# Minibinder design against RecO

The target was RecO, a DNA repair protein from the Terrabacteria group.

Target sequence: MLNKWEGIVLKTQPYGETNKIVTFMTREAGKVTAMARGAKKPSSRLASVTQPFTYGSFLIQQGRGMGTVQQGEPLESMRHIREDIVATAYASYAVELVDRLIESEKVEPYAFEVLVQALRAIEEGYDPEAIALFVEWKMLPFTGVQPILHECASCSAVDGEFAFSFTQGGFLCHRCFHQDPYIIRLTPTQLKLIRMFYSVPIEKIGKLTLKKETKKFIKKISTTIYEEQTGMRLKSKSFIEQLERAPQLFGANFESKKEASEETENPQADEN

Starting binder, 65 residues: MTKEEEIKRLIKEFMKKFEEEYDDDDDDLAEELKEFIRDLKALMKKNAGNLTWGDIFQIFLFGDQ

Predicted structure:
């Protein structure tokens, strides 16, 4: 069966002297693996389009075993990501996270869209650290430990003072604080930040300008969920932690290379 | 030794230095990272520009699969 799918190149592995085994995240068929024959040859029509992070349209022949890539046309090459070590590190993190959380051949259009929007934003020069944080929050539904953020996880109250509870899996109102001896008390601003990170539309991933303190706070919550509650340990995360300790060594500027068009500071305006 | 094997070796050496508990001395960490990046850049130059950061991270993340 010959299929035309939109795909993102997640990972490639050499196979023999000239071939690549390519794993795609596809819009239509989920995560699939296919042989790209001759793709290691510089003259191959498949060489450039099967590079990591490439978003393309692929003609994949499926049979009884692993499929075969017949043709590929780039939709967005993501070339600038591969040229910059910081962009590559965070793009690789987004890829590793999606690869770990998404089962083979299970159709997950939401995860596909999260990844393509993240890579596009990184490619365009938006803040890759902020983008990776948004990806973490958008991928929470696939972890089994998605927090309850619209009401108290215990009593469903929507009003009052709130704290975050890892053991109770979300917000707790002041009447339920006793249920977790290790709650994280939240300011009204921090409460709004957690809800914003969870609810921001996919197409706006990374386009918001985030202060350093905001990134630190949100990262603490998501890192605890992923590492403590899911037990996930991603190799790219370890590398990123080292990058963040010595950014000057990479020429790294964690601020957006593209001036945010939304940098106009316009807090929620009152209605007239 | 293939370029993939050399990249795996460099990554293994770096991660080995990293697995001990961190000291409060960030200068030692910065020097280790600097050496790692320098060695990788030298390898990329040997490959005449056909080796990208994307390729290096693919080996780092998925090279044993």
């Amino acid at each position: 069966m010959l299929n035309k799918w939109e795909g993102i190149v997640l990972k490639t592995q050499p196979y023999g002297e000239t071939n690549k085994i390519v794993t795609f995240m596809t819009r239509e068929a989920g995560k699939v693996t296919a042989m790209a024959r001759g793709a290691k040859k510089p003259s191959s029509r498949l060489a450039s389009v099967t590079q990591p992070f490439t978003y393309g349209s692929f003609l994949i022949q499926q049979g009884r075993g692993m499929g075969t890539v017949q043709q590929g046309e780039p939709l967005e090459s993501m070339r600038h990501i591969r040229e910059d070590i910081v962009a590559t590190a965070y793009a690789s993190y987004a890829v590793e996270l999606v690869d770990r959380l998404i089962e083979s051949e299970k159709v997950e259009p939401y995860a596909f869209e999260v990844l393509v929007q993240a890579l596009r934003a990184i490619e365009e020069g938006y803040d890759p650290e902020a983008i990776a944080l948004f990806v973490e929050w958008k991928m929470l539904p696939f972890t089994g430990v998605q927090p309850i953020l619209h009401e108290c996880a215990s009593c469903s109250a929507v009003d009052g003072e709130f704290a975050f509870s890892f053991t109770q899996g979300g917000f707790l109102c002041h009447r339920c604080f006793h249920q977790d001896p290790y709650i994280i008390r939240l300011t009204p601003t921090q409460l709004k930040l957690i809800r914003m990170f969870y609810s921001v539309p996919i197409e706006k991933i990374g386009k918001l300008t985030l202060k350093k303190e905001t990134k630190k706070f949100i990262k603490k919550i998501s890192t605890t969920i992923y590492e403590e509650q899911t037990g996930m340990r991603l190799k790219s995360k370890s590398f990123i932690e080292q990058l963040e300790r010595a950014p000057q060594l990479f020429g790294a500027n964690f601020e957006s290379k593209k001036e945010a068009s939304e940098e106009t500071e316009n807090p929620q305006a009152d209605e007239n | 030794m293939t370029k993939e094997e050399e990249i795996k070796r460099l990554i293994k050496e770096f991660m080995k230095k990293f697995e001990e508990e961190y000291d409060d001395d960030d200068d030692d960490l910065a020097e280790e990272l600097k050496e790692f990046i320098r060695d990788l850049k030298a390898l990329m130059k040997k490959n005449a520009g056909n080796l990208t950061w994307g390729d290096i991270f693919q080996i780092f993340l998925f090279g044993d699969q």

The target site combined strand residues, including L10 to T12, with helical surfaces around T88 and F239. All structures and effects on binding were a model's predictions, presumably reasonable but never measured. Each variant was made from the best design so far, the baseline, and only improvements were carried forward.

## 1. Q to N at position 65

Binder Q65 hydrogen-bonded to target K11 and Q13. With this change, predicted binding stayed put. The shorter N65 only grazed target Q13, suggesting that those terminal bonds contributed little.

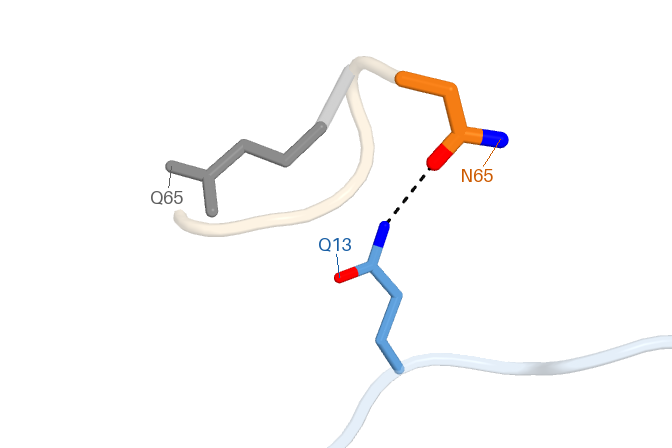
Q to N at position 65 near target Q13, with the old side chain gray, the new orange and target residues blue. Only one of the repeated predictions is pictured each time, with dashes for its possible hydrogen bonds; the discussion ignores those that don't recur across predictions.

## 2. F to E at position 60

Binder F60, in helix 3, lay against target K235 and F239. The binder bearing glutamate underperformed the baseline in predicted binding. E60 barely reached K235, so a possible charge pairing apparently could not replace aromatic packing.

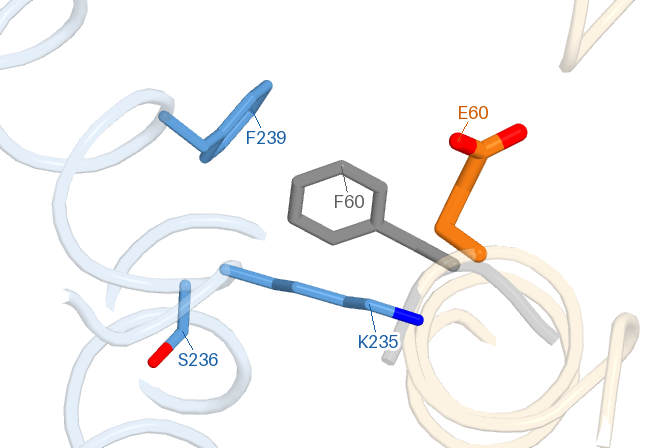
F to E at position 60, with target K235, S236 and F239.

## 3. T to W at position 52, G to W at 54, F to D at 60

Binder T52 rested on target R82, G54 skimmed target P52, F53, R82 and T88, and F60 covered target K235 and F239. The predicted effect on binding was strongly unfavorable. No reliable pose emerged. Crowding at 54 and loss of the ring at 60 were plausible but inseparable causes.

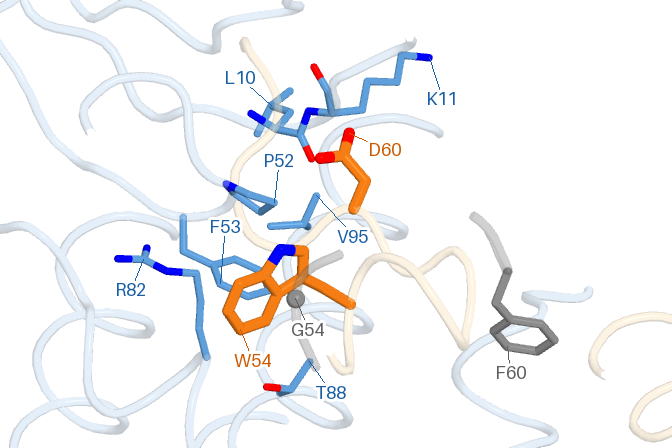
G to W at 54 and F to D at 60, overlaid on the earlier pose near target P52, F53 and T88.

## 4. I to E at position 37

Binder I37, in helix 2, contacted target F250. The change was computed to be neutral for binding. E37 touched target L249 and F250 and hydrogen-bonded to the F250 backbone, perhaps offsetting the packing that binder L33 and K34 lost.

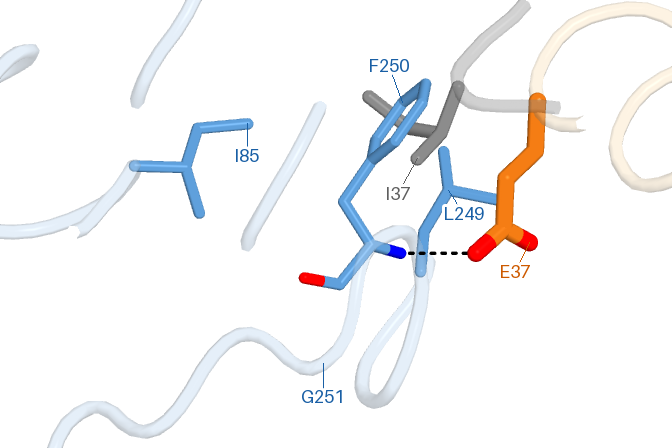
I to E at position 37, with target L249 and F250.

## 5. Y to K at position 22

Binder Y22 sat in a loop without lasting target contact. The lysine variant was predicted to bind more avidly and became the baseline. K22 made no steady contact either, although binder I37 now reached target I85. The contacts offered no direct explanation.

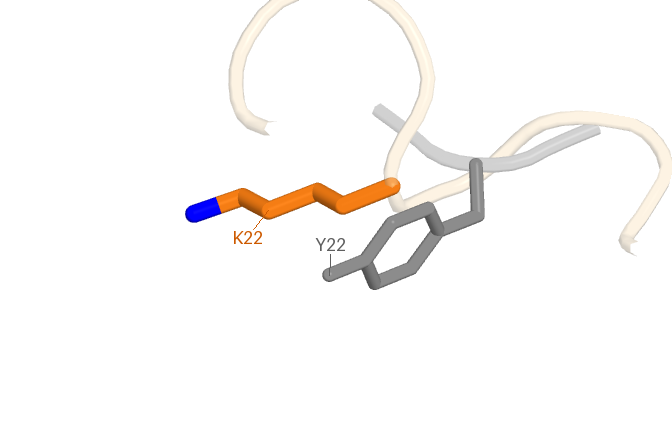
Y to K at position 22, with no target residue close enough to draw.

## 6. G to I at position 54, Q to N at 58, F to A at 62

In helix 3, G54 lay close to the target, Q58 hydrogen-bonded to the backbone of target L10 and T12, and F62 leaned on target K11. Predicted affinity decreased sharply, and the binder could not be placed confidently. Isoleucine may have crowded the interface, asparagine may have fallen short of the strand, and alanine offered little packing surface.

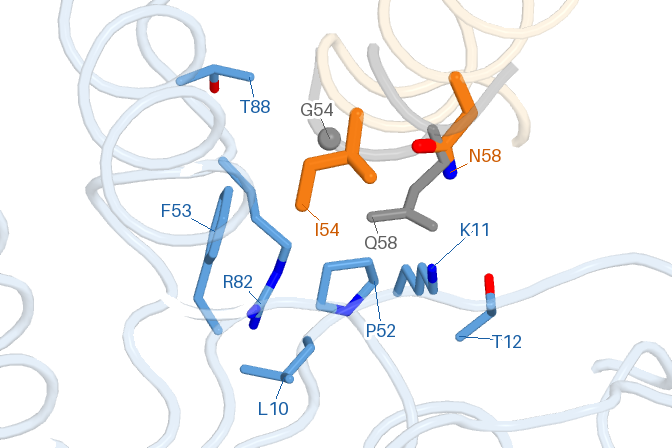
G to I at 54 and Q to N at 58, with target L10, T12 and P52.

## 7. I to V at position 37, F to Y at 57, Q to D at 58

Binder I37 touched target I85, F239 and F250, F57 nestled among target I85, T88, A89, S92 and F239, and Q58 held the target strand. With these changes, predicted binding went far down, leaving no dependable pose. Burying a hydroxyl at 57 or losing the amide donor at 58 could have contributed.

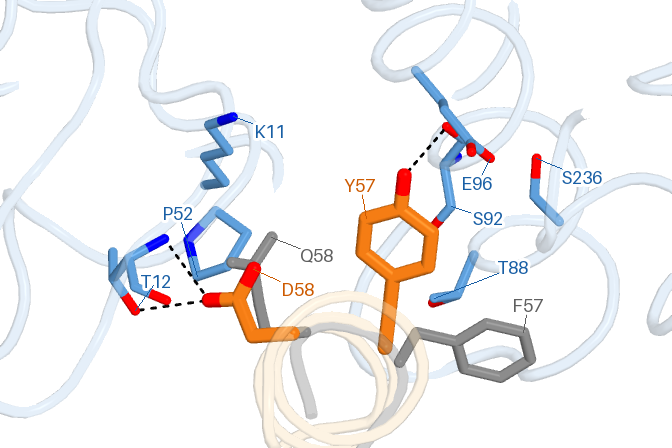
F to Y at 57 and Q to D at 58, with target T12, T88 and S92.

## 8. I to F at position 37

Binder I37 met a hydrophobic patch of target I85, F239 and F250. The phenylalanine variant underperformed the baseline in the prediction. F37 kept the same partners, so contacts did not explain the loss. Since flexible glutamate had been tolerated, the rigid ring may have fitted poorly.

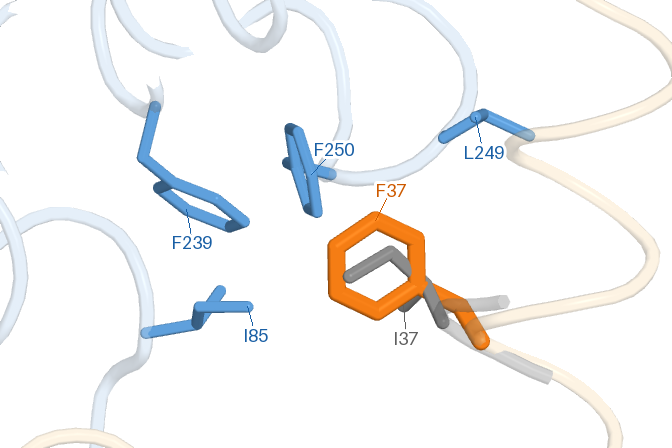
I to F at position 37, with target I85, F239 and F250.

## 9. W to D at position 53, G to Q at 54, F to Q at 60

Binder W53 shared a backbone hydrogen bond with target R82 and lay across E83, D84, I85 and T88. Binder G54 sat near target P52, and F60 on target K235 and F239. The modelled effect on binding was highly unfavorable, and the pose was uncertain. Losing two aromatic side chains probably stripped away packing, though added bulk at 54 may also have mattered.

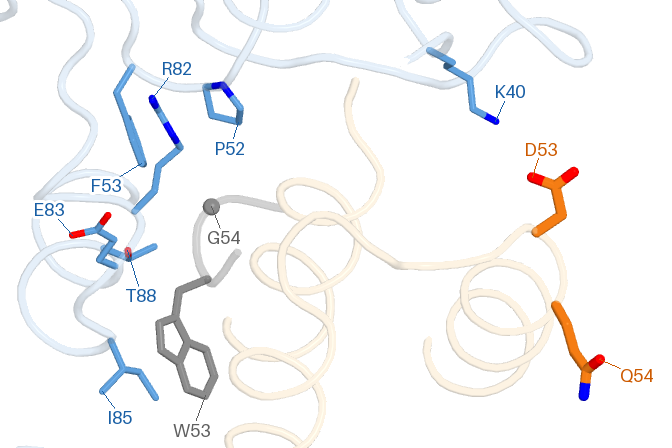
W to D at 53 and G to Q at 54, overlaid on the earlier pose near target R82, I85 and T88.

## 10. L to V at position 61

Binder L61, in helix 3, contacted target K235 and S236. The change was predicted to favor binding and was kept. V61 met target E96 and S236, while binder F62 gained target V95. The smaller side chain may have let the helix end settle closer.

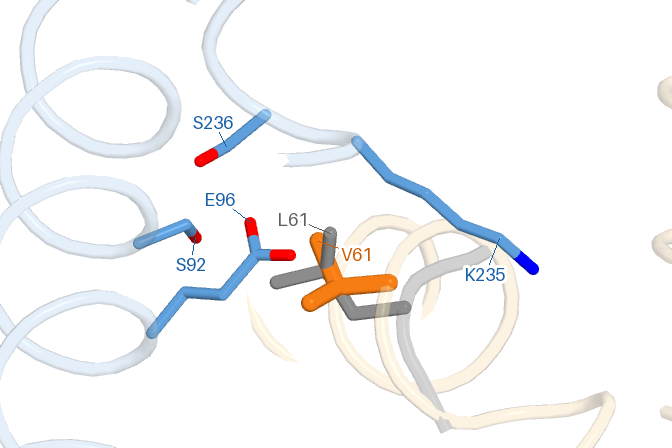
L to V at position 61, with target E96, K235 and S236.

## 11. A to I at position 30

Binder A30, in helix 2, brushed target A246 and L249. The variant was expected to bind about as well as the baseline. I30 rested on target A246, but binder L33 lost target F239, possibly an even trade.

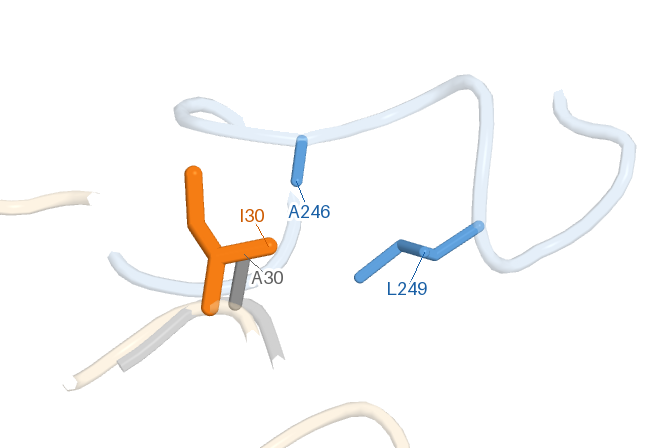
A to I at position 30, with target A246 and L249.

## 12. F to Y at position 14, D to E at 26, F to L at 57

Binder F14, in helix 1, had no steady target contact, D26 formed a salt bridge with target R245, and F57 sat between target helices. Predicted affinity increased, and all three changes entered the baseline. Y14 hydrogen-bonded to target Q242, E26 barely reached target R245, and L57 retained target T88, S92 and F239. The new hydroxyl may have helped, but no change was tested alone.

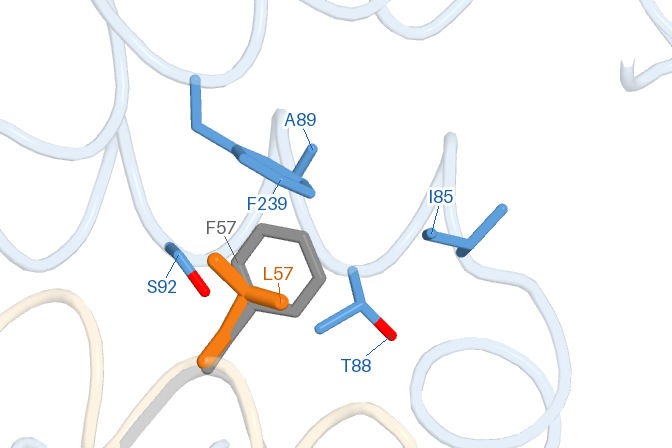
F to L at position 57, with target T88, S92 and F239.

## 13. E to D at position 4

Binder E4, in helix 1, touched target P14 and formed a salt bridge with target K40. With aspartate, modelled binding held steady. D4 lost the packing but kept the bridge, suggesting that charge mattered more than length.

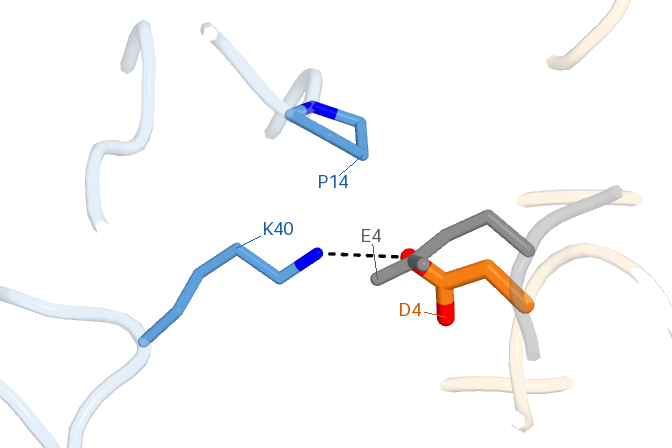
E to D at position 4, with target P14 and K40.

## 14. T to Y at position 52, F to A at 60, Q to Y at 65

Binder T52 contacted target R82, F60 covered target K235 and F239, and Q65 grazed target K11. This variant fell far below the baseline in predicted binding. Y52 reached target R82 and E83, while A60 and Y65 only brushed target K235. Losing the ring at 60 was a likely contributor, consistent with variant 2.

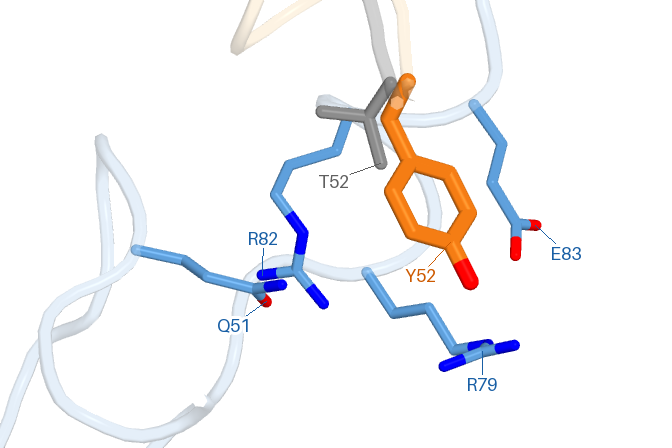
T to Y at position 52, with target R82 and E83.

## 15. F to Y at position 18, L to V at 29, F to M at 36

Binder F18 lay against target Q242, while binder L29 and F36 skimmed target R245 and F239, respectively. The computed effect on binding was very unfavorable. Y18 and V29 kept their contacts, M36 had no steady one, and binder L57 lost target S92. These small shifts hardly explained the drop; the binder's own helix packing may have suffered.

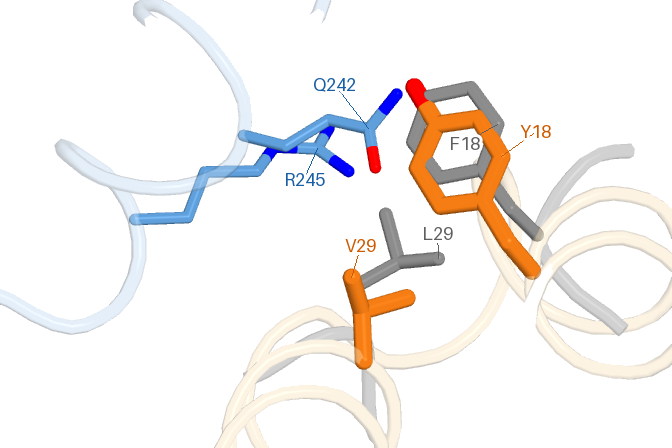
F to Y at 18 and L to V at 29, with target Q242 and R245.

## 16. A to I at position 30, K to Q at 34, N to Q at 50

Binder A30 grazed target R245 and A246, K34 leaned on target L249, and loop residue N50 had no lasting target contact. Together, the changes were neutral for predicted binding. I30 met target R245, Q34 retained target L249, and Q50 stayed free, suggesting tolerant positions.

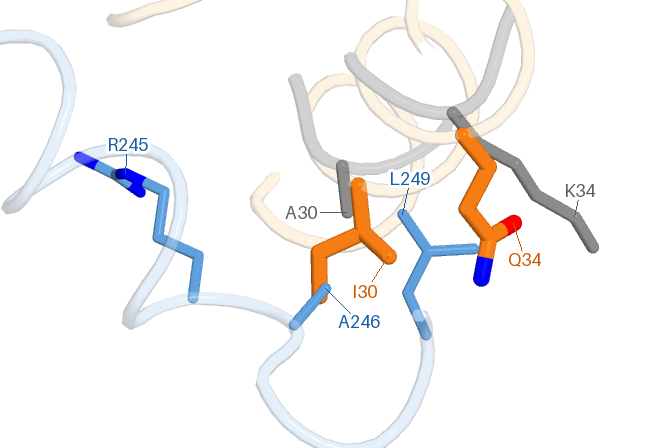
K to Q at 34 and A to I at 30, with target R245, A246 and L249.

## 17. T to S at position 52

Binder T52, in the loop before helix 3, contacted target R82. The serine variant was predicted to bind about as well as the baseline. S52 kept that contact, so the methyl group seemed dispensable.

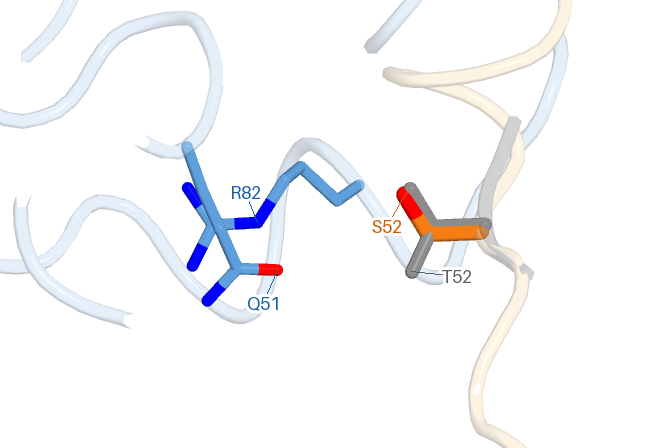
T to S at position 52, with target Q51 and R82.

## Final design and target preferences

Variant 12 was best overall, with predicted binding far better than the start. It carried Y14, K22, E26, L57 and V61.

Final sequence: MTKEEEIKRLIKEYMKKFEEEKDDDEDDLAEELKEFIRDLKALMKKNAGNLTWGDILQIFVFGDQ

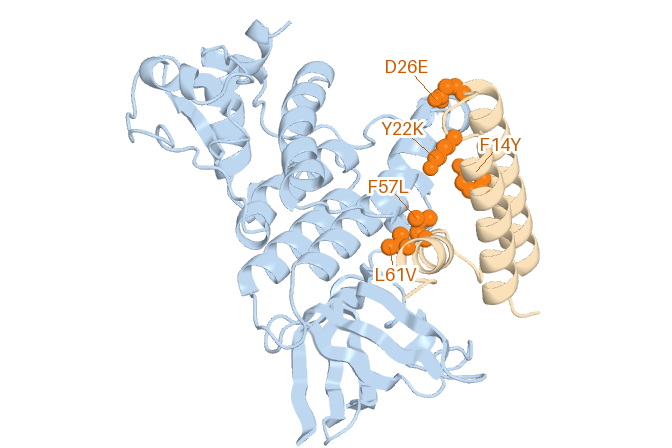
The final complex, with the target pale blue, the binder pale orange and changed side chains as orange spheres.

The predictions favored an interface carried by binder helix 3: aromatic W53 against target I85 and T88, a hydrophobic residue at 57, the Q58 amide on the target strand, aromatic F60 and F62, and compact V61. Around these, an acidic residue at 4 paired with target K40, and binder Y14 bonded to target Q242. Lysine was favored at 22 for unclear reasons, while positions 30, 34, 50, 52 and 65 tolerated modest changes.

The predictions disfavored glutamate at 60 and phenylalanine at 37. Less certainly, because the changes came in groups, they argued against enlarging binder G54, shortening Q58, adding polarity at 53 or 57, and altering F18, L29 and F36 together.